Target, a BLUF domain-containing protein from Desulfuromonadales: MLKRINYISSFVQEMSDEEIVDLARQAARNNAENDITGVLMAKGGLFFQIIEGPEENIDRLFSNILKDPRHEKIITLGIQVGDIKRLFPRWHMKEIILDRATSERLQPVRAIMDAVHAQSAIIETLTEALAASAWTELLDFKPEN
Starting binder, a 72-residue minibinder and the first baseline: SEEDLKEFLEEELEEAQEFFDENGLDPEDFGLDIDESFDEIEEIFEEDDEDYEEDIAIILAYIELARYKAQQ

The two are predicted to dock like this:
Amino acid sequence: MLKRINYISSFVQEMSDEEIVDLARQAARNNAENDITGVLMAKGGLFFQIIEGPEENIDRLFSNILKDPRHEKIITLGIQVGDIKRLFPRWHMKEIILDRATSERLQPVRAIMDAVHAQSAIIETLTEALAASAWTELLDFKPEN
Amino acid sequence: SEEDLKEFLEEELEEAQEFFDENGLDPEDFGLDIDESFDEIEEIFEEDDEDYEEDIAIILAYIELARYKAQQ
């Protein structure tokens, strides 16, 4: 029985392309030990990620990701569980870095990643402005663990 | 199989289209071209391209992020 989670996140600190490659390489080593495959797509500090594997291993990995202080905001976009097939059977974690992509085919996905990243920054600014109130946790769009 | 993957991608795009229709939203206002996206999905599996996994990741990000932006 497999589980797949699609999510977005942003990093507390900006990462260079080399740092992103190193992150993906470390994730790939850990994922190989847990029969996990996936992809990490990056543009301007926003990451779109898909992870897939045995349900228990995915749940454990995602719990650790939610606790990782390097991630600022993690928003679950979708979850699938059951007799599903892997989308990325050859990749324990493959990085796709769009920051300097020049192909016209990639412009739509680059544009929407920028737009989503800008929207997330606005939401965080509003959350910080409300930090003196009890509502901060109610306005948090992060998924429950 | 490739047909299973194609069907999965088409279903994801159809779910996104249904979301926009049900809410009276134009997908193009959120950067999603539905007709072009169906064409892109078809092309992923028609080419003799051994590395279609990257194309799958790109189209899924495009679909899912456009839908997410519209839900906010």
């Amino acid at each position: 029985m497999l589980k797949r989670i699609n999510y977005i996140s942003s990093f507390v600190q900006e990462m260079s392309d080399e740092e992103i490659v190193d992150l993906a390489r470390q994730a790939a080593r850990n994922n190989a030990e847990n029969d996990i495959t996936g992809v990490l797509m990056a543009k301007g500090g926003l990451f779109f990620q898909i992870i897939e594997g045995p349900e228990e291993n995915i749940d454990r990995l995602f719990s650790n990701i939610l606790k990782d202080p390097r991630h600022e905001k993690i928003i679950t976009l979708g979850i699938q569980v059951g007799d599903i097939k892997r989308l990325f059977p050859r990749w324990h974690m493959k990085e796709i870095i769009l920051d300097r992509a020049t192909s016209e085919r990639l412009q739509p996905v680059r544009a929407i990643m920028d737009a989503v990243h800008a929207q997330s920054a606005i939401i965080e600014t509003l959350t910080e402005a409300l930090a003196a109130s009890a509502w901060t946790e109610l306005l948090d769009f992060k998924p429950e663990n | 199989s490739e047909e299973d993957l194609k069907e999965f991608l088409e279903e994801e795009l159809e779910e996104a289209q249904e979301f926009f229709d049900e809410n009276g939203l134009d997908p193009e206002d959120f950067g999603l071209d539905i007709d072009e996206s169906f064409d892109e999905i078809e092309e992923i599996f028609e080419e003799d391209d051994e590395d279609y996994e990257e194309d799958i990741a790109i189209i899924l990000a495009y679909i899912e992020l456009a839908r997410y932006k519209a839900q906010q």

BLUF domains are blue-light sensors that hold a flavin cofactor. The binder sat against three parts of this one: a mostly greasy strand surface (target N6, I8, V39, M41, F48, I75 and L77), a loop running from K85 to W91, and a helix from R105 to Q119. The loop and the start of that helix carry positive charge at K85, R90 and R105, while the rest of the helix offers P108, V109, I112, M113, A115 and V116.

Most of the starting contacts came from the binder's third helix. Its acidic end, with E53 and D55, faced target R90 and R105. Further along, I56, A57, I58, A61 and L65 covered greasy target residues, and Y68 lay over I8, I75, L77 and V116. The first helix added F8 against target Q80 and L87. Everything described here, structures and outcomes alike, was computed by models, and no experiment has tested any of it.

## E47D/Y62Q/E64D/K69L

This variant joined four mutations: E47D in a loop, and Y62Q, E64D and K69L on the third helix. It was superior to the starting design by the score and became the baseline. Residue 47 had no steady target contact before or after. Q62 kept to target P108 but exchanged V109 for I112, and D64 kept the hydrogen bond to target N6 and the contact with F48. K69 had rested on target A115; L69 reached A115, V116 and Q119, and its backbone hydrogen-bonded to Q119. A greasy side chain probably suits A115 and V116 better than a charged one, but the four mutations were never separated. The gain came despite the loss of D4's salt bridge to target K85 and E12's hydrogen bond to Q80.

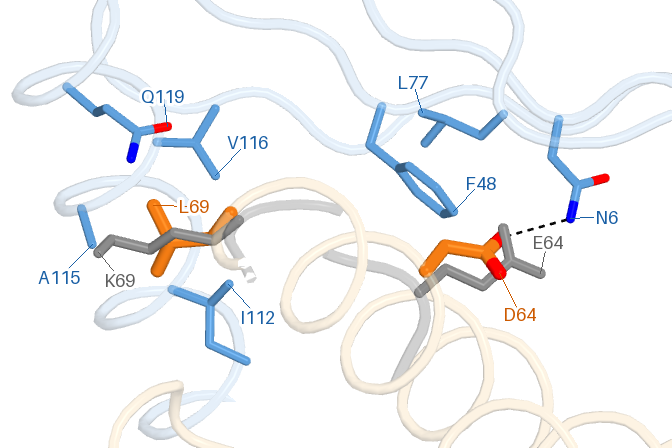
Close-up of K69L and E64D near target N6, F48, I112, A115, V116 and Q119, with the old side chains gray, the new ones orange and the target's residues blue. Only one of the repeated predictions is pictured each time, with dashes for its possible hydrogen bonds; the text counts only contacts that most of the models share.

## D21E

The next variant carried a single mutation on the first helix, D21E, and scored level with the baseline, which stayed as it was. Neither D21 nor E21 had a steady contact with the target, and both are acidic, so little change would be expected. A new hydrogen bond from the backbone of binder S1 to target K85 brought no visible benefit.

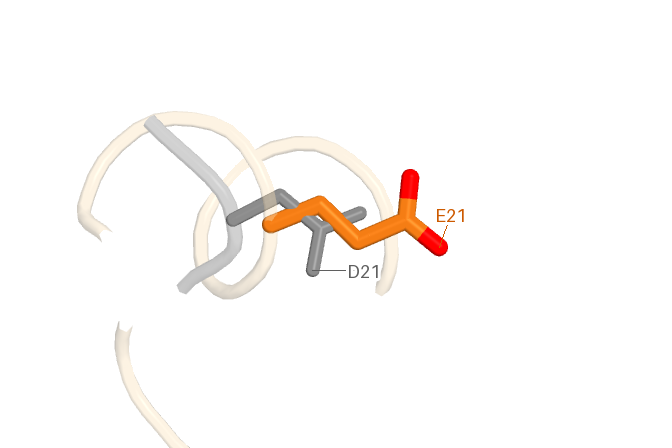
Close-up of D21E, with no target residue close enough to be drawn.

## L5Y/F8M/D55E/Q62F

Here L5Y and F8M changed the first helix while D55E and Q62F changed the third. The variant was far inferior by the score, and the baseline was kept. M8 held on to target L87 but lost R4 and Q80, which F8 had also covered. Y5 moved from target K85 to L87, E55 kept the salt bridge to R105, and F62 touched the same P108 and I112 as Q62. Nearby, E53 lost its hydrogen bond to the backbone of target R90 and its packing against P89 and R90. The weakened contacts of residues 8 and 53 may have contributed, but no single mutation can be blamed.

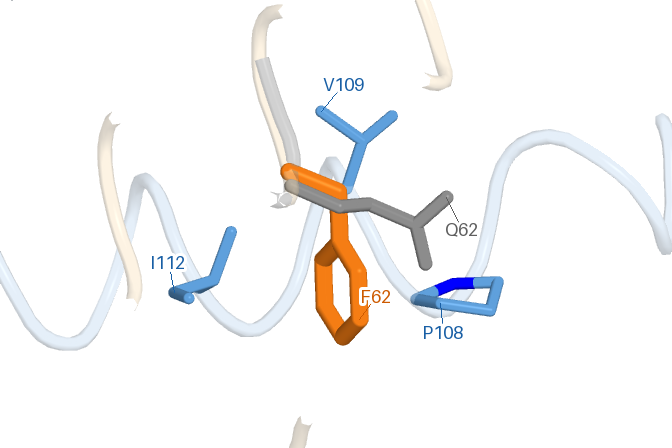
Close-up of Q62F near target P108, V109 and I112.

## L60S

L60S, in the middle of the third helix, was inferior to the baseline and was not carried forward. L60 had packed against target I50, a strand residue. S60 made only marginal contact with F48, I50 and L87, and the backbone hydrogen bond from L69 to target Q119 also disappeared. The likely reason is that serine is too small and polar to replace leucine's greasy contact.

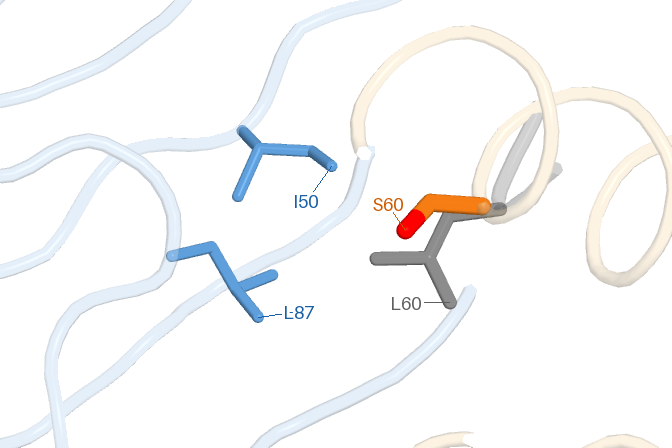
Close-up of L60S near target I50 and L87.

## D4E

With D4E, near the start of the first helix, the score did not move appreciably, so the baseline stood. D4 was only marginally in contact with target K85, and E4 was no closer. The mutation kept the negative charge, which fits the flat result.

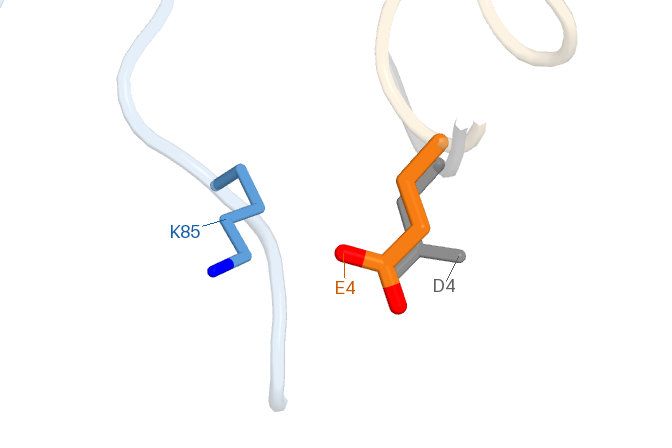
Close-up of D4E near target K85.

## A57L

A57L put a larger side chain on the face of the third helix that looks toward the strands. By the score it was inferior, and A57 was retained. L57 kept the alanine's contacts with target V39 and F88 and added M41. In exchange, E53 lost its packing against target R90 and its hydrogen bond to that residue's backbone, and E54 lost W91. Leucine's extra bulk may have disturbed these neighbors, at a cost greater than one more greasy contact could repay.

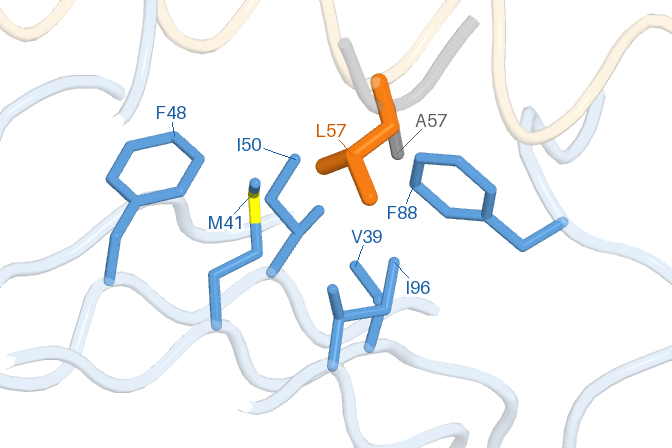
Close-up of A57L near target V39, M41, F48, I50, F88 and I96.

## L69F

L69F tested an aromatic ring near the end of the third helix. The variant was far inferior to the baseline, which remained in place. L69 had packed against target A115, V116 and Q119, with its backbone hydrogen-bonded to Q119. For F69 the model gave no reliable placement, so there are no new contacts to compare. The larger, rigid ring may not fit where leucine did; as the only mutation, it accounts for the predicted loss.

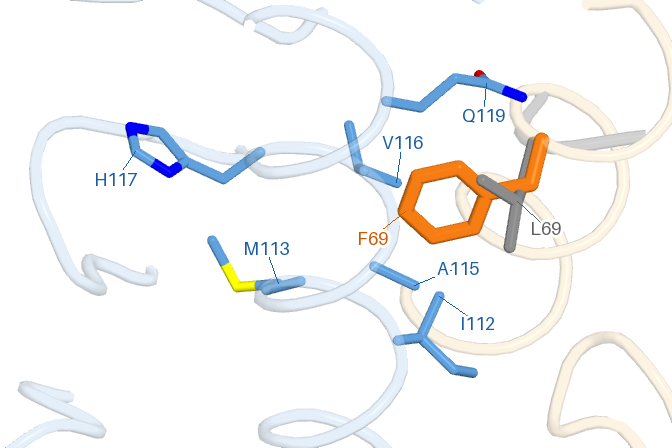
Close-up of L69F, laid onto the earlier design's pose, near target I112, M113, A115, V116, H117 and Q119.

## L60Y

L60Y returned to the position where serine had been tried, this time with a large aromatic residue. It too proved inferior by the score, and L60 stayed. Y60 kept the leucine's contact with target I50 and gained L87, while Q62 picked up V109. The contacts therefore do not explain the drop. Tyrosine's size or its polar hydroxyl may be poorly suited to this spot.

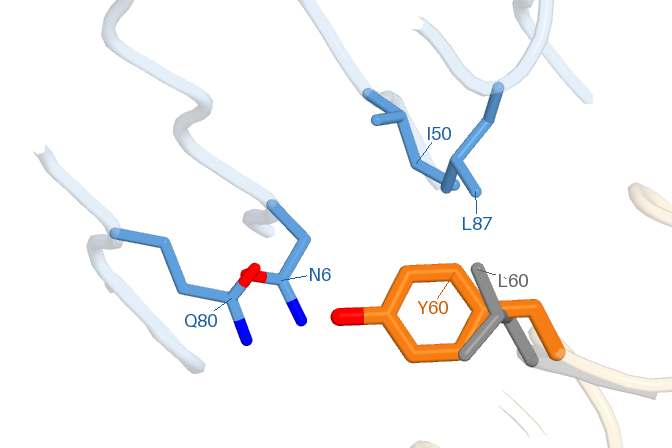
Close-up of L60Y near target N6, I50, Q80 and L87.

## F8M/D51E/L65Y/Q72I

This variant combined F8M, D51E, L65Y and Q72I, spread from the first helix to the binder's last residue. It was far inferior, leaving the baseline unchanged. In the baseline, F8 covered target R4, Q80 and L87, D51 formed a salt bridge with R90, L65 sat among F48, I112, M113 and V116, and Q72 lay against Q119. The model could not place the variant dependably, so none of these contacts can be followed. Swapping L65 for a bulkier, more polar tyrosine in greasy surroundings is one plausible problem among four.

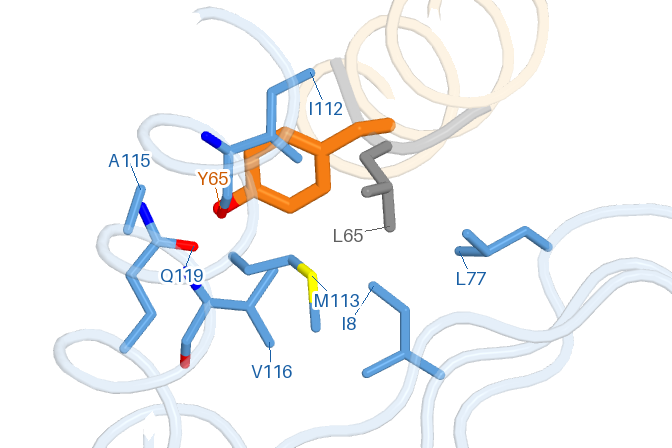
Close-up of L65Y near target I8, L77, I112, M113, A115, V116 and Q119.

## D4N

D4N removed the negative charge at a position already tried with glutamate. The score was again essentially unchanged, and D4 was kept. D4's slight contact with target K85 was gone in N4, and L5 no longer packed against K85 either. A contact that weak probably contributed little, even with opposite charges facing each other.

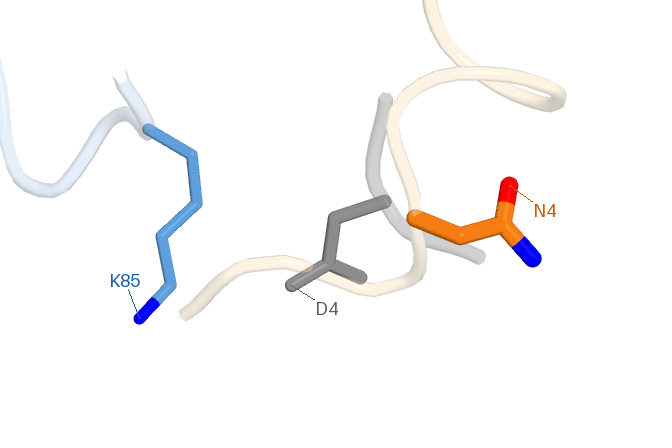
Close-up of D4N near target K85.

## E53V/E54A/D64R/Y68L

Four mutations on the third helix were made together: E53V, E54A, D64R and Y68L. The variant was far inferior by the score, so the baseline carried on. E53 had touched target F88, P89, R90 and W91, with a salt bridge to R90 and a hydrogen bond to its backbone; E54 had packed against W91. D64 had hydrogen-bonded to target N6, and Y68 had covered I8, I75, L77 and V116. No trustworthy pose was predicted for the variant. Losing the acid opposite R90 is a likely contributor, though the mutations cannot be told apart.

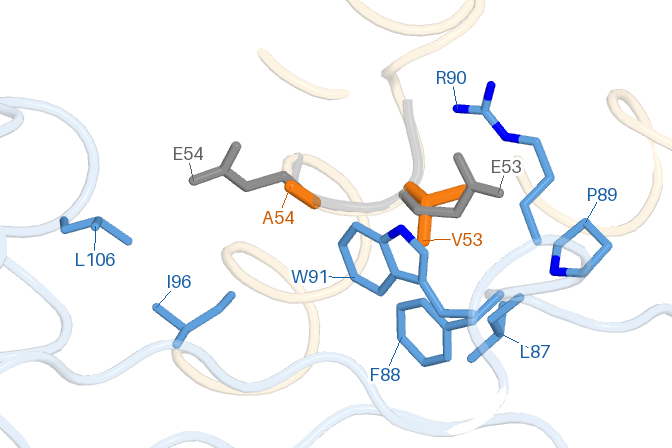
Close-up of E53V and E54A, laid onto the earlier design's pose, near target L87, F88, P89, R90, W91, I96 and L106.

## Q72H

Q72H changed the binder's final residue. The result was inferior to the baseline, and Q72 remained. The glutamine had packed against target Q119, whereas H72 only grazed Q119 and I123. A new salt bridge between E54 and target R105 did not make up the difference. The weaker contact with Q119 is the simplest explanation.

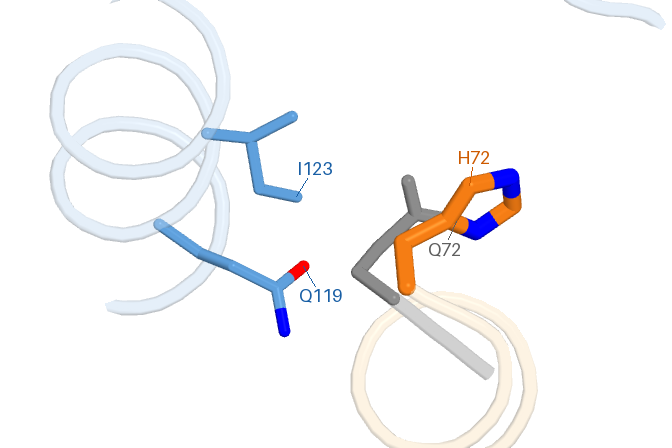
Close-up of Q72H near target Q119 and I123.

## A66S

A66S, on the third helix, was superior to the baseline by the score and replaced it, so S66 was carried forward. Both A66 and S66 made only slight contact with target I112. The one recorded gain was elsewhere, where D55 now also packed against target R105. The contacts do not really explain the improvement; serine's small size at least makes it an undemanding replacement for alanine.

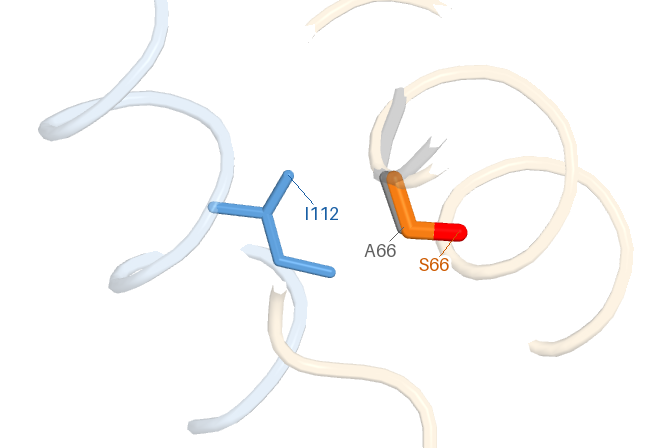
Close-up of A66S near target I112.

## F8A/E53I/I58N/Y68M

Built on the new baseline, this variant combined F8A, E53I, I58N and Y68M. It was far inferior, and none of its mutations was kept. F8 had packed against target Q80 and L87, E53 had spanned F88 to W91 with a hydrogen bond to the backbone of R90, I58 had touched R105 and L106, and Y68 had lain across I8, I75, L77 and V116. The model settled on no dependable arrangement for the replacements. Together they removed two aromatic rings, an acid and a greasy side chain from the interface, and their separate costs are unknown.

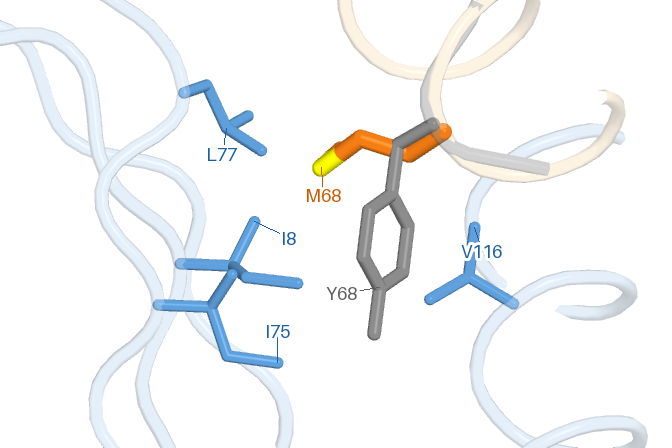
Close-up of Y68M, laid onto the earlier design's pose, near target I8, I75, L77 and V116.

## A57I/Q62Y/D64Y/L69V

A57I, Q62Y, D64Y and L69V all fell on the third helix. By the score the variant was inferior, and the baseline held. I57 gained target M41, F48 and I50 while keeping V39 and F88, and Y62 touched P108 and V109. Y64 still packed near N6 and F48 but lost the hydrogen bond to N6, and V69 lost Q119 altogether. E53 also gave up its packing against target R90. More greasy contact at 57 did not offset the rest, perhaps because bulk there again disturbed its surroundings, but the mutations remain entangled.

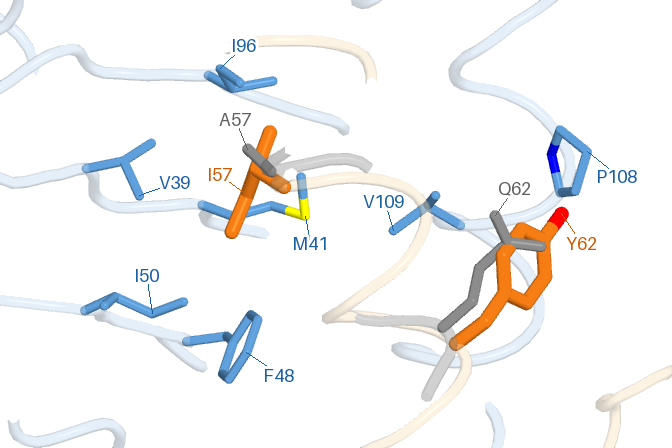
Close-up of A57I and Q62Y near target V39, M41, F48, I50, I96, P108 and V109.

## L5F/G31V/D51V/L69P

L5F, G31V, D51V and L69P were introduced together. The variant was far inferior to the baseline, which was left untouched. L5 had packed against target K85, G31 had scarcely reached I112, D51 had held R90 in a salt bridge, and L69 had contacted A115, V116 and Q119. No pose was firm enough to read the new contacts. Proline fits poorly within a helix and valine cannot pair with an arginine's charge, so L69P and D51V are both plausible culprits, though neither was tested alone.

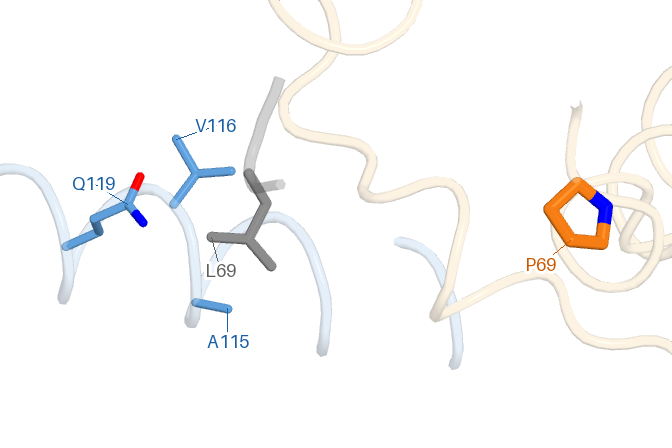
Close-up of L69P, laid onto the earlier design's pose, near target A115, V116 and Q119.

## E40F

E40F, on the second helix, scored on a par with the baseline, and E40 was retained. The glutamate had only skimmed target R105; F40 packed against it, while D55 lost its own packing there. One contact seems to have stood in for the other.

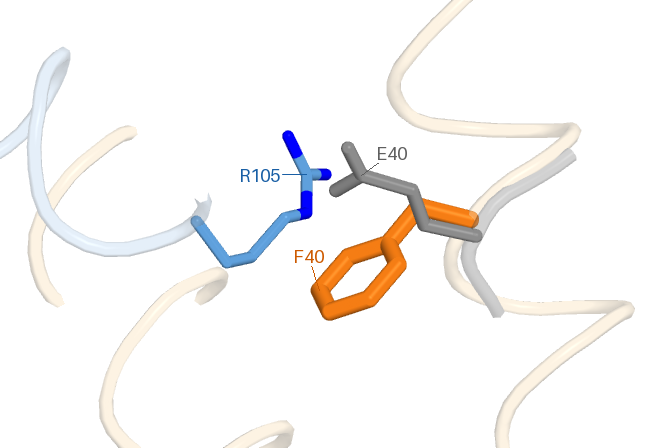
Close-up of E40F near target R105.

## The final design

The last baseline was the best design overall, superior to the start by the score and with a confidently predicted interface. It carried E47D, Y62Q, E64D, A66S and K69L.

Final binder: SEEDLKEFLEEELEEAQEFFDENGLDPEDFGLDIDESFDEIEEIFEDDDEDYEEDIAIILAQIDLSRYLAQQ

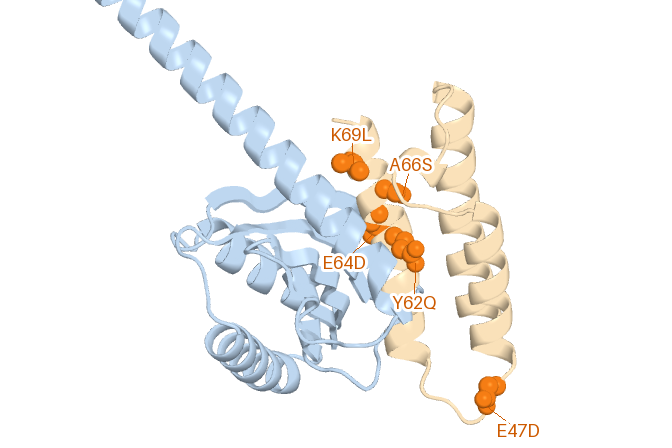
The whole final complex, with the target pale blue, the binder pale orange and the side chains that differ from the start shown as orange spheres.

## What this target wants from a binder

The predictions favor a third helix that is acidic at one end and greasy further along. Near target R90 and R105, the final design used D51, E53 and D55. Variants that replaced E53 with valine or isoleucine, or D51 with valine, were far inferior, but always alongside other mutations, so acids here are a sensible choice rather than a proven need.

Size matters along the middle of the helix. Position 57 favors alanine: leucine alone was inferior despite an added contact, and isoleucine did no better in company. Position 60 favors leucine over both serine and tyrosine, each tested alone. Position 69 favors leucine, with phenylalanine alone far inferior; the combined variants with valine or proline also lost ground. At 72, glutamine was preferred to histidine.

Other preferences are less certain. F8, L65 and Y68 cover greasy target surface, and every variant that changed any of them was far inferior, yet none was changed alone. Q62 and D64 arrived in a superior group, and larger replacements there appeared only in inferior ones. S66 was favored on its own, for reasons the contacts leave open.

Positions 4, 21 and 40 tolerated change, so they offer freedom but little expected gain. The predictions advise against adding bulk at 57, 60 or 69 simply to gain contacts, and against giving up the acids that face the target's arginines.